Target, a barstar family protein from Enterobacterales: MIFKFYEKYPSLDISQVFCARIDPEIRLSSELLKSFYYLLWFPGYFGFNWDALNDCLCDLSWIDSKKIVIIHEKLPELLDGEKVIYLDILSHAVLSWQDDNALDFEVYFKQEDKQQIEELLTLAKRNEESKG

Starting antibody Fv: VH: EVQLQQSGAELVRAGSSVKMSCKASGYTYTSYNINWVKQRPGQGLEWIGYINLDNGVTKYNEKFKGKTTLTVDKSSSTAYMQLRSLTSEDSAVYFCARKLGYGSFGALAYWGQGTTLTVSS VL: DIQMTQTTSSLSASLGDRVTISCRASQDIRNRLNWYQQKPDGTVSLLIYYASTLQSGVPSRFSGSGSGTDYSLTISNLEQEDIATYFCQQARGGQLTFGGGTKLEIK

Predicted complex (target, then binder):
């Protein structure tokens, strides 16, 4: 699995790790995108849309750290279609960094959310295939 | 299948304006940026900028900011590019293009057929 | 802005040859390097993305390599339909920048 799942909040060395904690009370995609903008210091050209989120998560050159961690205490309560897009973007960002020694990029969710996340990622795969 | 259909060739006088279109179809989500690319005869490709089909947010190559205006009609999934104060330097083929998908590292996999603009004096 | 340089503006080669087209970035682009083919009729197609990943439907005689600032596109067993202009493009930092292109002709 591309994401990491935890039962106890991970212990991170903040001197070595750039950590972004996603507010569990987020209910709107606009709130989530704004949260990423501030937490990860996105540049002023950030367009506050899913495509822009994908572009920035695959770059991160403005952050001087060898390890970046995104931590969710709860999968945000977005619309179901938006949850699929969000998880798809996160999964592709993790994959984009796996071949790059410049950055260790990790995404954490709680273990209790694992099954729901796996189901949503399966939906993301089907949606890509239905494009033709 | 993903398709980008561009409007037809334009022949316009120097000093006037032109507006061309790029209609996106064949996919179930429209939050991708539509990129615009200029190619003068016998020349390479120049990125003009993009517009997001969902929220209309734009980004321009600085070279083109005074020349171009990008707009969108979300209901028809159509992006528009207006060029103003036309000169012979604006004679070119203009492409629209969309990235392959999320995680594609900015790769433009879907290209329109191009719109040829000829500016006459 | 990141500048992309293709120092060879044109190449001539024979059918069956192996050709290599080079592309250099002004700074590290972390393999966010894509290759495009433009046929003589003007049609543009994606060939390679992320430095070395073949786009679906692209023949295996095309390959990409490189890292950091230096990247290459290789065409093995050159065929007539490979007559085209080849562009590299970087996708780091929110702007898209193309190289100047390398025109490939068959002798």
């Amino acid at each position: 699995m591309i994401f990491k799942f935890y039962e106890k909040y991970p212990s991170l060395d903040i001197s070595q790790v750039f950590c972004a904690r996603i507010d569990p009370e987020i209910r709107l995609s606009s709130e989530l995108l704004k949260s990423f903008y501030y937490l990860l210091w996105f540049p002023g050209y950030f367009g506050f849309n899913w495509d822009a989120l994908n572009d920035c998560l695959c770059d991160l050159s403005w952050i001087d750290s060898k390890k970046i961690v995104i931590i969710h205490e709860k999968l945000p309560e977005l619309l179901d279609g938006e949850k699929v897009i969000y998880l798809d973007i996160l999964s592709h960002a993790v994959l984009s960094w796996q071949d790059d020694n410049a950055l260790d990029f990790e995404v954490y969710f709680k273990q209790e959310d694992k099954q729901q996340i796996e189901e949503l990622l399966t939906l993301a795969k089907r949606n890509e295939e239905s494009k033709g | 299948e993903v398709q980008l259909q561009q409007s037809g060739a334009e022949l316009v006088r120097a000093g006037s304006s032109v507006k061309m279109s790029c209609k996106a179809s064949g996919y179930t989500y429209t939050s991708y940026n539509i990129n615009w690319v200029k190619q003068r005869p016998g020349q390479g490709l120049e990125w003009i900028g993009y517009i997001n089909l969902d929220n209309g947010v734009t980004k321009y190559n600085e070279k083109f900011k005074g020349k171009t205006t990008l707009t969108v009609d979300k209901s028809s999934s159509t992006a528009y590019m207006q060029l103003r104060s036309l000169t012979s330097e604006d004679s070119a083929v203009y492409f629209c293009a969309r990235k392959l998908g999320y995680g594609s590292f900015g790769a433009l996999a879907y290209w329109g057929q191009g719109t040829t603009l000829t500016v006459s004096s | 802005d990141i500048q992309m340089t293709q120092t060879t503006s044109s190449l001539s080669a024979s059918l069956g040859d192996r050709v290599t087209i080079s592309c250099r970035a002004s700074q590290d682009i972390r393999n966010r390097l894509n290759w495009y083919q433009q046929k003589p009729d003007g049609t543009v197609s994606l060939l390679i993305y992320y430095a070395s990943t073949l786009q679906s439907g692209v023949p295996s005689r095309f390959s990409g390599s490189g890292s950091g600032t230096d990247y290459s596109l290789t065409i093995s067993n050159l065929e007539q339909e490979d007559i085209a202009t080849y562009f590299c493009q970087q996708a780091r930092g929110g702007q898209l920048t193309f190289g100047g292109g390398t025109k490939l002709e068959i002798k």

The site was a largely helical surface with an acidic stretch (Asp51, Asp55, Asp59), a hydrophobic patch (Trp50, Ile85, Ile89) and a loop from Tyr45 to Asn49. Binder residues are marked HC (heavy chain) or LC (light chain) and numbered sequentially along each chain; unmarked residues are the target's. All structures and binding effects were computed, not measured.

## HC Tyr102 to Thr

The first mutant changed HC Tyr102 to Thr in CDR-H3, where the ring lay against Trp50, Asp51, Ile85 and Ile89. Predicted affinity decreased relative to the starting design. No reliable pose emerged, but threonine was probably too short to cover the hydrophobic patch.

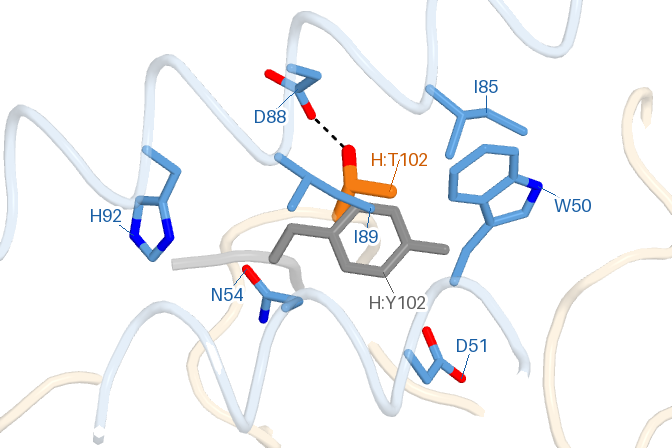
HC Tyr102 (gray) to Thr (orange), with target residues in blue, including Trp50, Ile85 and Ile89. Each close-up shows one of several predicted models, with close polar atoms joined by dashes; a bond that most other predictions lack is treated as absent in the text.

## HC Asn33 to Val

In CDR-H1, HC Asn33 rested against Asp51 and made a backbone hydrogen bond to it. The valine mutant was predicted to bind more weakly. Its placement was uncertain, so a penalty for losing a polar side chain here was only a possible explanation.

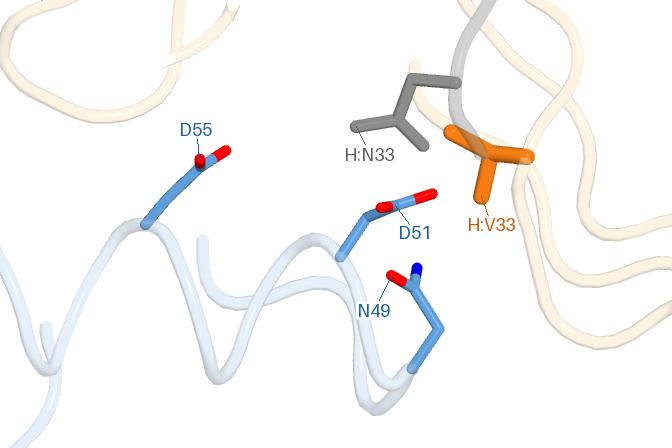
HC Asn33 to Val, beside Asn49, Asp51 and Asp55.

## HC Gly101 to Tyr

HC Gly101, in CDR-H3, had no consistent contact with the target. Substituting tyrosine decreased predicted affinity, and the complex could not be modelled with confidence. The bulky ring may have crowded the interface or altered the loop's shape.

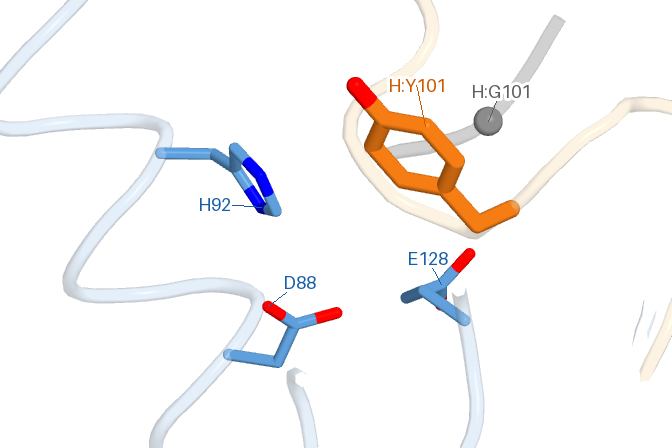
HC Gly101 to Tyr, with Asp88, His92 and Glu128.

## HC Tyr102 to Gln

Glutamine next replaced the HC Tyr102 ring that covered Trp50, Asp51, Ile85 and Ile89. This mutant was predicted to bind more weakly, leaving the starting design as the current lead. It gave no dependable pose, but together with the threonine result it suggested that the patch needed a broad aromatic surface.

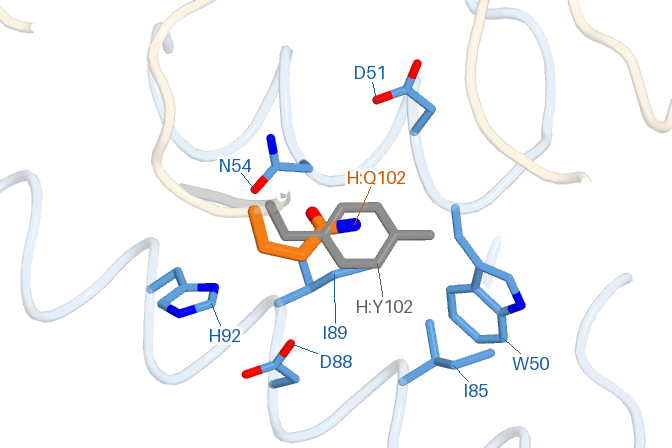
HC Tyr102 to Gln, with target residues including Trp50, Ile85 and His92.

## HC Asn52 to Asp

HC Asn52, in CDR-H2, touched Asn49 and hydrogen-bonded to it. With aspartate there, predicted affinity increased greatly, and the mutant became the current lead.

The aspartate kept the same contacts, so these alone did not explain the gain. Elsewhere, HC Asn33 gained a hydrogen bond to Asn49, LC Arg30 formed a salt bridge with Asp59, and HC Tyr102 exchanged contact with Asp51 for His92. HC Asn55 lost its bond to the Gly47 backbone. The benefit may have come from these adjustments across the interface.

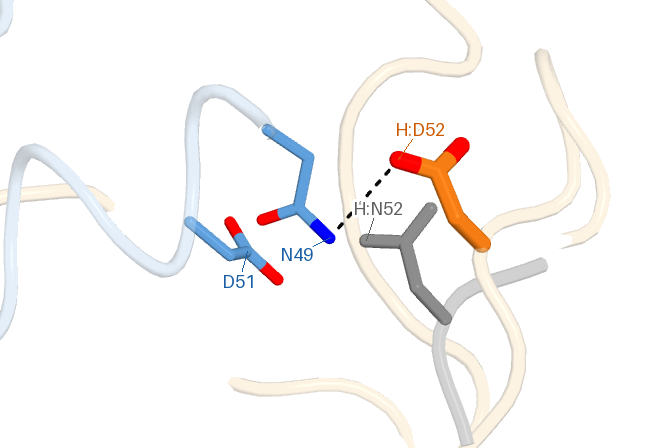
HC Asn52 to Asp, beside Asn49 and Asp51.

## HC Tyr27 to Phe, LC Gly94 to Asn

Both positions were peripheral: HC Tyr27 in CDR-H1 grazed Lys131, and LC Gly94 in CDR-L3 grazed Tyr45. The double mutant was predicted to bind much more weakly than the current lead. Without a trustworthy pose or separate mutants, the loss of a hydroxyl could not be weighed against the loss of glycine's flexibility.

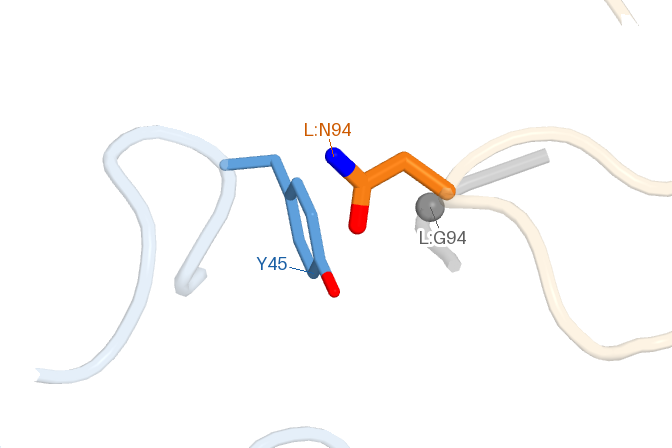
LC Gly94 to Asn near Tyr45, with the mutant overlaid on the earlier design's pose.

## HC Tyr110 to Met, LC Arg30 to Ser

HC Tyr110 in CDR-H3 only brushed Gly132. LC Arg30 in CDR-L1 touched Ser61 and held Asp59 through a salt bridge and a hydrogen bond to its backbone. Replacing both sharply decreased predicted affinity.

The binder shifted, leaving HC Met110 without a stable contact and LC Ser30 just reaching Asp100. New contacts, including HC Phe105 on His92, came with losses at HC Asn33 and HC Asp52. Removing a positive charge from beside an acidic surface was a plausible cause, although neither substitution was tested alone.

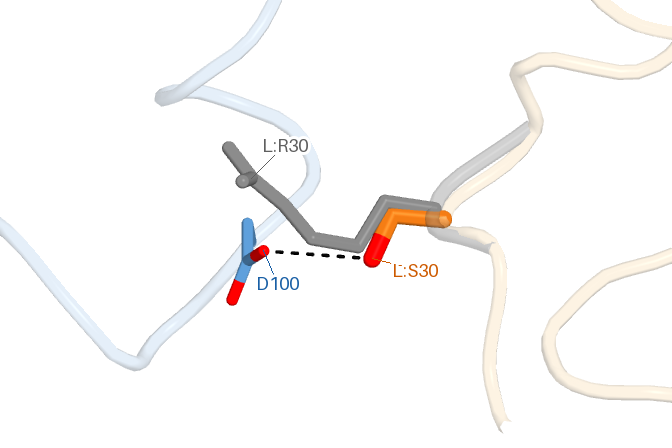
LC Arg30 to Ser near Asp100, with the old binder overlaid on the new pose.

## LC Gly93 to Arg

In CDR-L3, LC Gly93 made only glancing contact with Tyr45 and Asp59. The arginine mutant was predicted to bind far more weakly and was set aside.

LC Arg93 did form a salt bridge with Asp59 and a hydrogen bond to Ser61. However, LC Arg30 switched from Asp59 to Asp100, LC Tyr50 lost its hydrogen bond to Asp100, and HC Tyr102 traded His92 for Asp51. The new arginine appeared to compete for an acid that already had a partner.

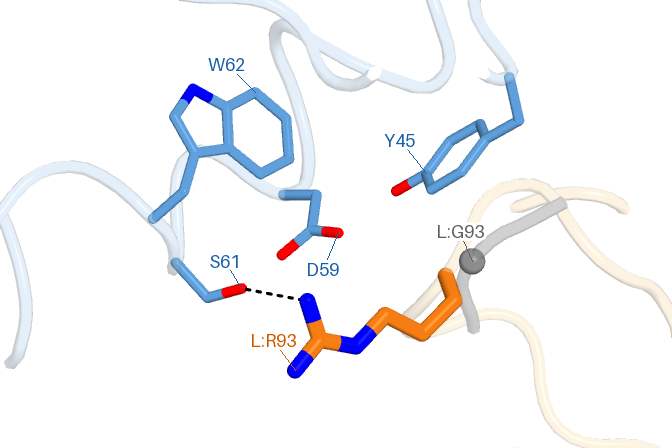
LC Gly93 to Arg, with Tyr45, Asp59, Ser61 and Trp62.

## HC Ser31 to Arg, LC Ser56 to Gly

HC Ser31 in CDR-H1 sat against Trp50, while LC Ser56 in CDR-L2 had no regular target partner. Predicted affinity was essentially unchanged, and neither substitution was kept. HC Arg31 only skimmed Asp51, LC Gly56 stayed unengaged, and HC Lys59 picked up contact with Tyr45. The added charge formed no salt bridge, which may be why the pair offered little.

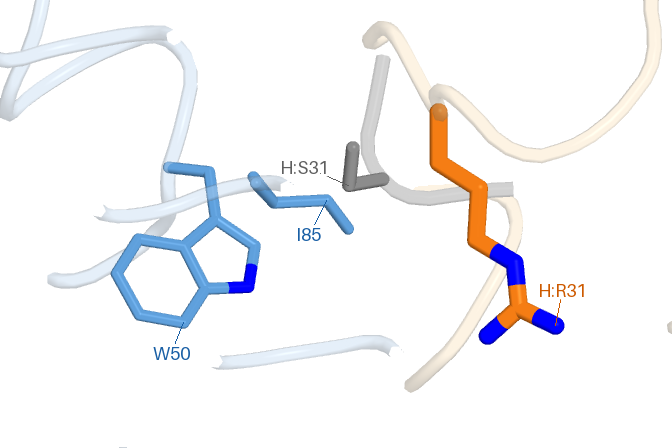
HC Ser31 to Arg, with Trp50 and Ile85.

## HC Val57 to Ser, LC Ala91 to Lys

HC Val57 in CDR-H2 lightly touched Gly47 and Asn49, and LC Ala91 in CDR-L3 had no lasting target contact. This mutant was predicted to bind more tightly and became the current lead.

HC Ser57 hydrogen-bonded to Asn49 and the Gly47 backbone, while LC Lys91 formed a salt bridge with Asp55. HC Lys99 also gained a hydrogen bond to Asn54, and LC Arg30 a salt bridge with Asp100. A small hydroxyl seemed to suit the polar loop, and a long cation the acidic helix, but their contributions could not be separated.

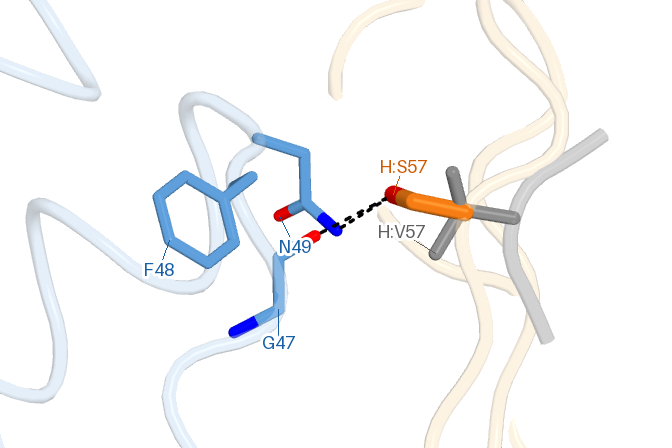
HC Val57 to Ser, beside Gly47, Phe48 and Asn49.

## HC Asn33 to Val, HC Gly101 to Asn, LC Gly93 to Arg

In the current lead, HC Asn33 hydrogen-bonded to Asn49 and Asp51, HC Gly101 scarcely met Asn54, and LC Gly93 made a backbone hydrogen bond to Asp59. Predicted affinity increased with the three substitutions, and all were carried forward.

In a shifted pose, HC Val33 lay against Asp51, HC Asn101 against Glu128 and LC Arg93 against Tyr45. HC Tyr102 gained contact with Trp50 and a backbone hydrogen bond to Asn54, though HC Asp54 came close to the like-charged Glu82. Two of these substitutions had lowered predicted affinity singly in earlier designs. The new setting may have accommodated them, with LC Arg93 no longer competing for Asp59, but no single change could be credited.

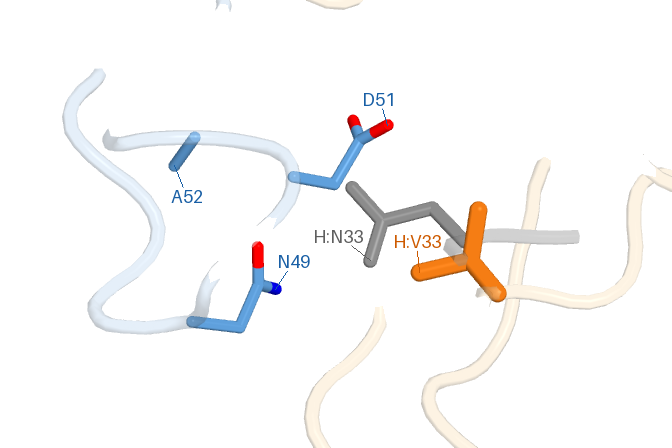
HC Asn33 to Val, with Asn49, Asp51 and Ala52.

## HC Asp52 to Leu, HC Lys99 to His

HC Asp52 rested on Asn49, while HC Lys99 in CDR-H3 made a salt bridge with Asp51 and a hydrogen bond to Asn54. A large decrease in predicted affinity followed their replacement. HC Leu52 still touched Asn49, but HC His99 hardly reached Asp51. The shorter, mostly neutral histidine probably could not stand in for lysine, though losing the aspartate may also have mattered.

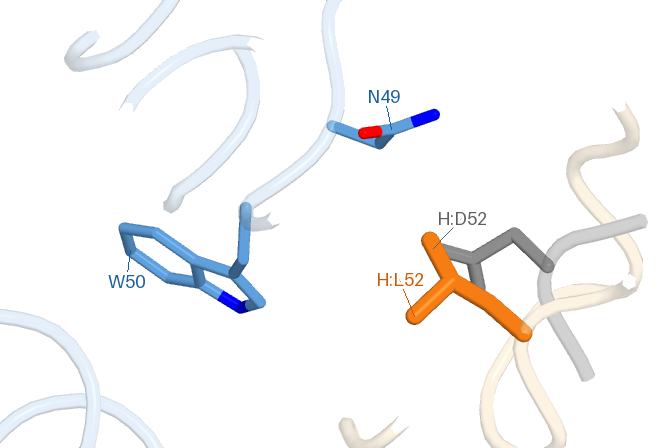
HC Asp52 to Leu, beside Asn49 and Trp50.

## HC Asn55 to Tyr, HC Tyr110 to Glu, LC Gly94 to Lys

HC Asn55 in CDR-H2 hydrogen-bonded to the Phe48 backbone, HC Tyr110 had no persistent contact, and LC Gly94 brushed Asp55. The triple mutant was predicted to bind much more weakly, and its pose was too uncertain to show why. Both mutants that replaced LC Gly94 had fared badly, as had both that replaced HC Tyr110, but always alongside other substitutions.

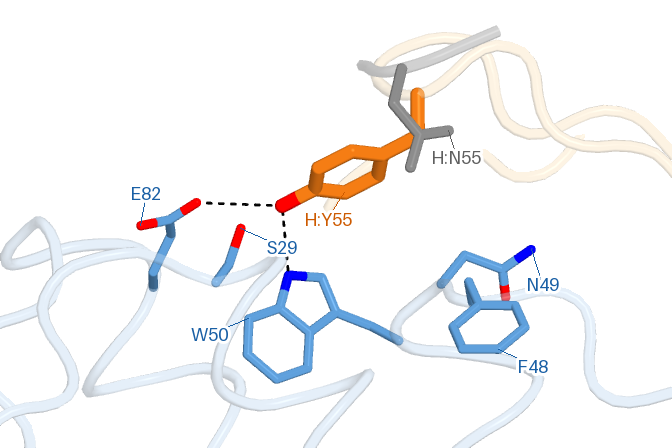
HC Asn55 to Tyr, with target residues including Phe48, Asn49 and Glu82.

## HC Tyr50 to Arg

HC Tyr50 in CDR-H2 made marginal contact with Asn49 and Asp51. Arginine here decreased predicted affinity steeply and yielded no convincing pose. The tyrosine may have supported the surrounding loops; a nearby target acid was evidently not enough to favor a positive charge.

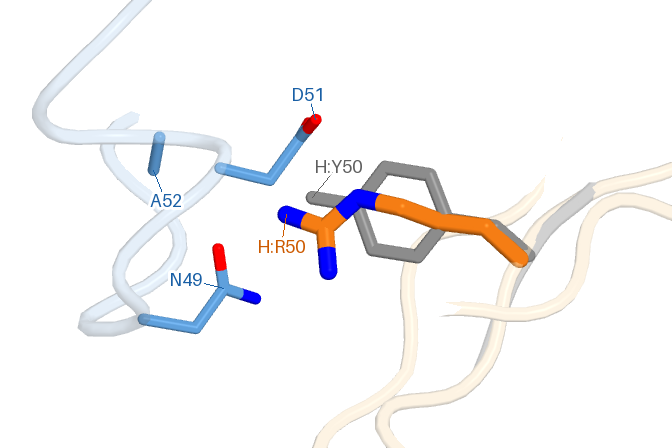
HC Tyr50 to Arg, overlaid on the earlier design's pose, with Asn49, Asp51 and Ala52.

## HC Ser57 to Asp

HC Ser57 hydrogen-bonded to Asn49 in the current lead. With aspartate in its place, the Fv was predicted to bind far more weakly. HC Asp57 found no stable partner, and HC Tyr102 lost contact with Trp50. A carboxylate cannot donate a hydrogen bond as serine does, and another negative charge may have been costly in an already acidic CDR-H2.

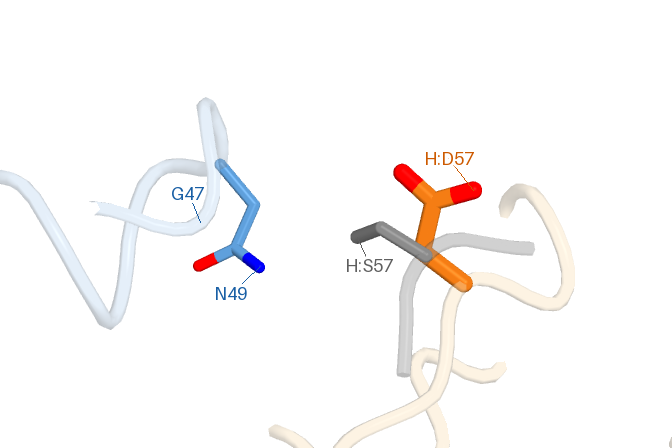
HC Ser57 to Asp, beside Gly47 and Asn49.

## The final design and what the target favored

The best design carried HC Asn33 to Val, HC Asn52 to Asp, HC Val57 to Ser, HC Gly101 to Asn, LC Ala91 to Lys and LC Gly93 to Arg. It was predicted to bind much more tightly than the start, with a confidently modelled interface.

Final sequence: VH: EVQLQQSGAELVRAGSSVKMSCKASGYTYTSYVINWVKQRPGQGLEWIGYIDLDNGSTKYNEKFKGKTTLTVDKSSSTAYMQLRSLTSEDSAVYFCARKLNYGSFGALAYWGQGTTLTVSS VL: DIQMTQTTSSLSASLGDRVTISCRASQDIRNRLNWYQQKPDGTVSLLIYYASTLQSGVPSRFSGSGSGTDYSLTISNLEQEDIATYFCQQKRRGQLTFGGGTKLEIK

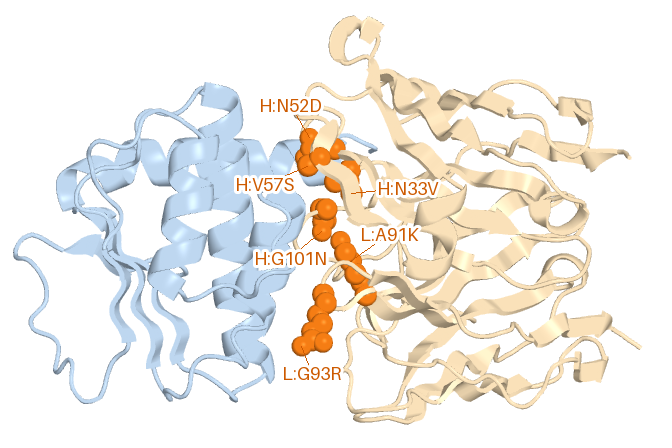
The final complex, with the target pale blue, the binder pale orange and side chains that differ from the start as orange spheres.

The predictions favored a large aromatic side chain at HC position 102, covering Trp50, Ile85, Ile89 and His92, with HC Phe105 nearby on Cys58 and Ser96. They also favored long, positive side chains that reached particular acids: HC Lys99 to Asp51, LC Lys91 to Asp51 and Asp55, and LC Arg30 to Asp100. Support for those three came from contacts and combined substitutions. Around Phe48 and Asn49, compact polar residues did best, with aspartate at HC position 52, asparagine at 55 and neutral serine at 57.

The predictions argued against replacing the HC Tyr102 ring with smaller polar side chains, and against aspartate at HC position 57, arginine at HC position 50 or a bulky ring at HC position 101. Extra positive charge was not reliably rewarded, particularly where it displaced an existing salt bridge. HC Val33 and LC Arg93 were favored only together with HC Asn101 in a later lead, so those three are best treated as a set.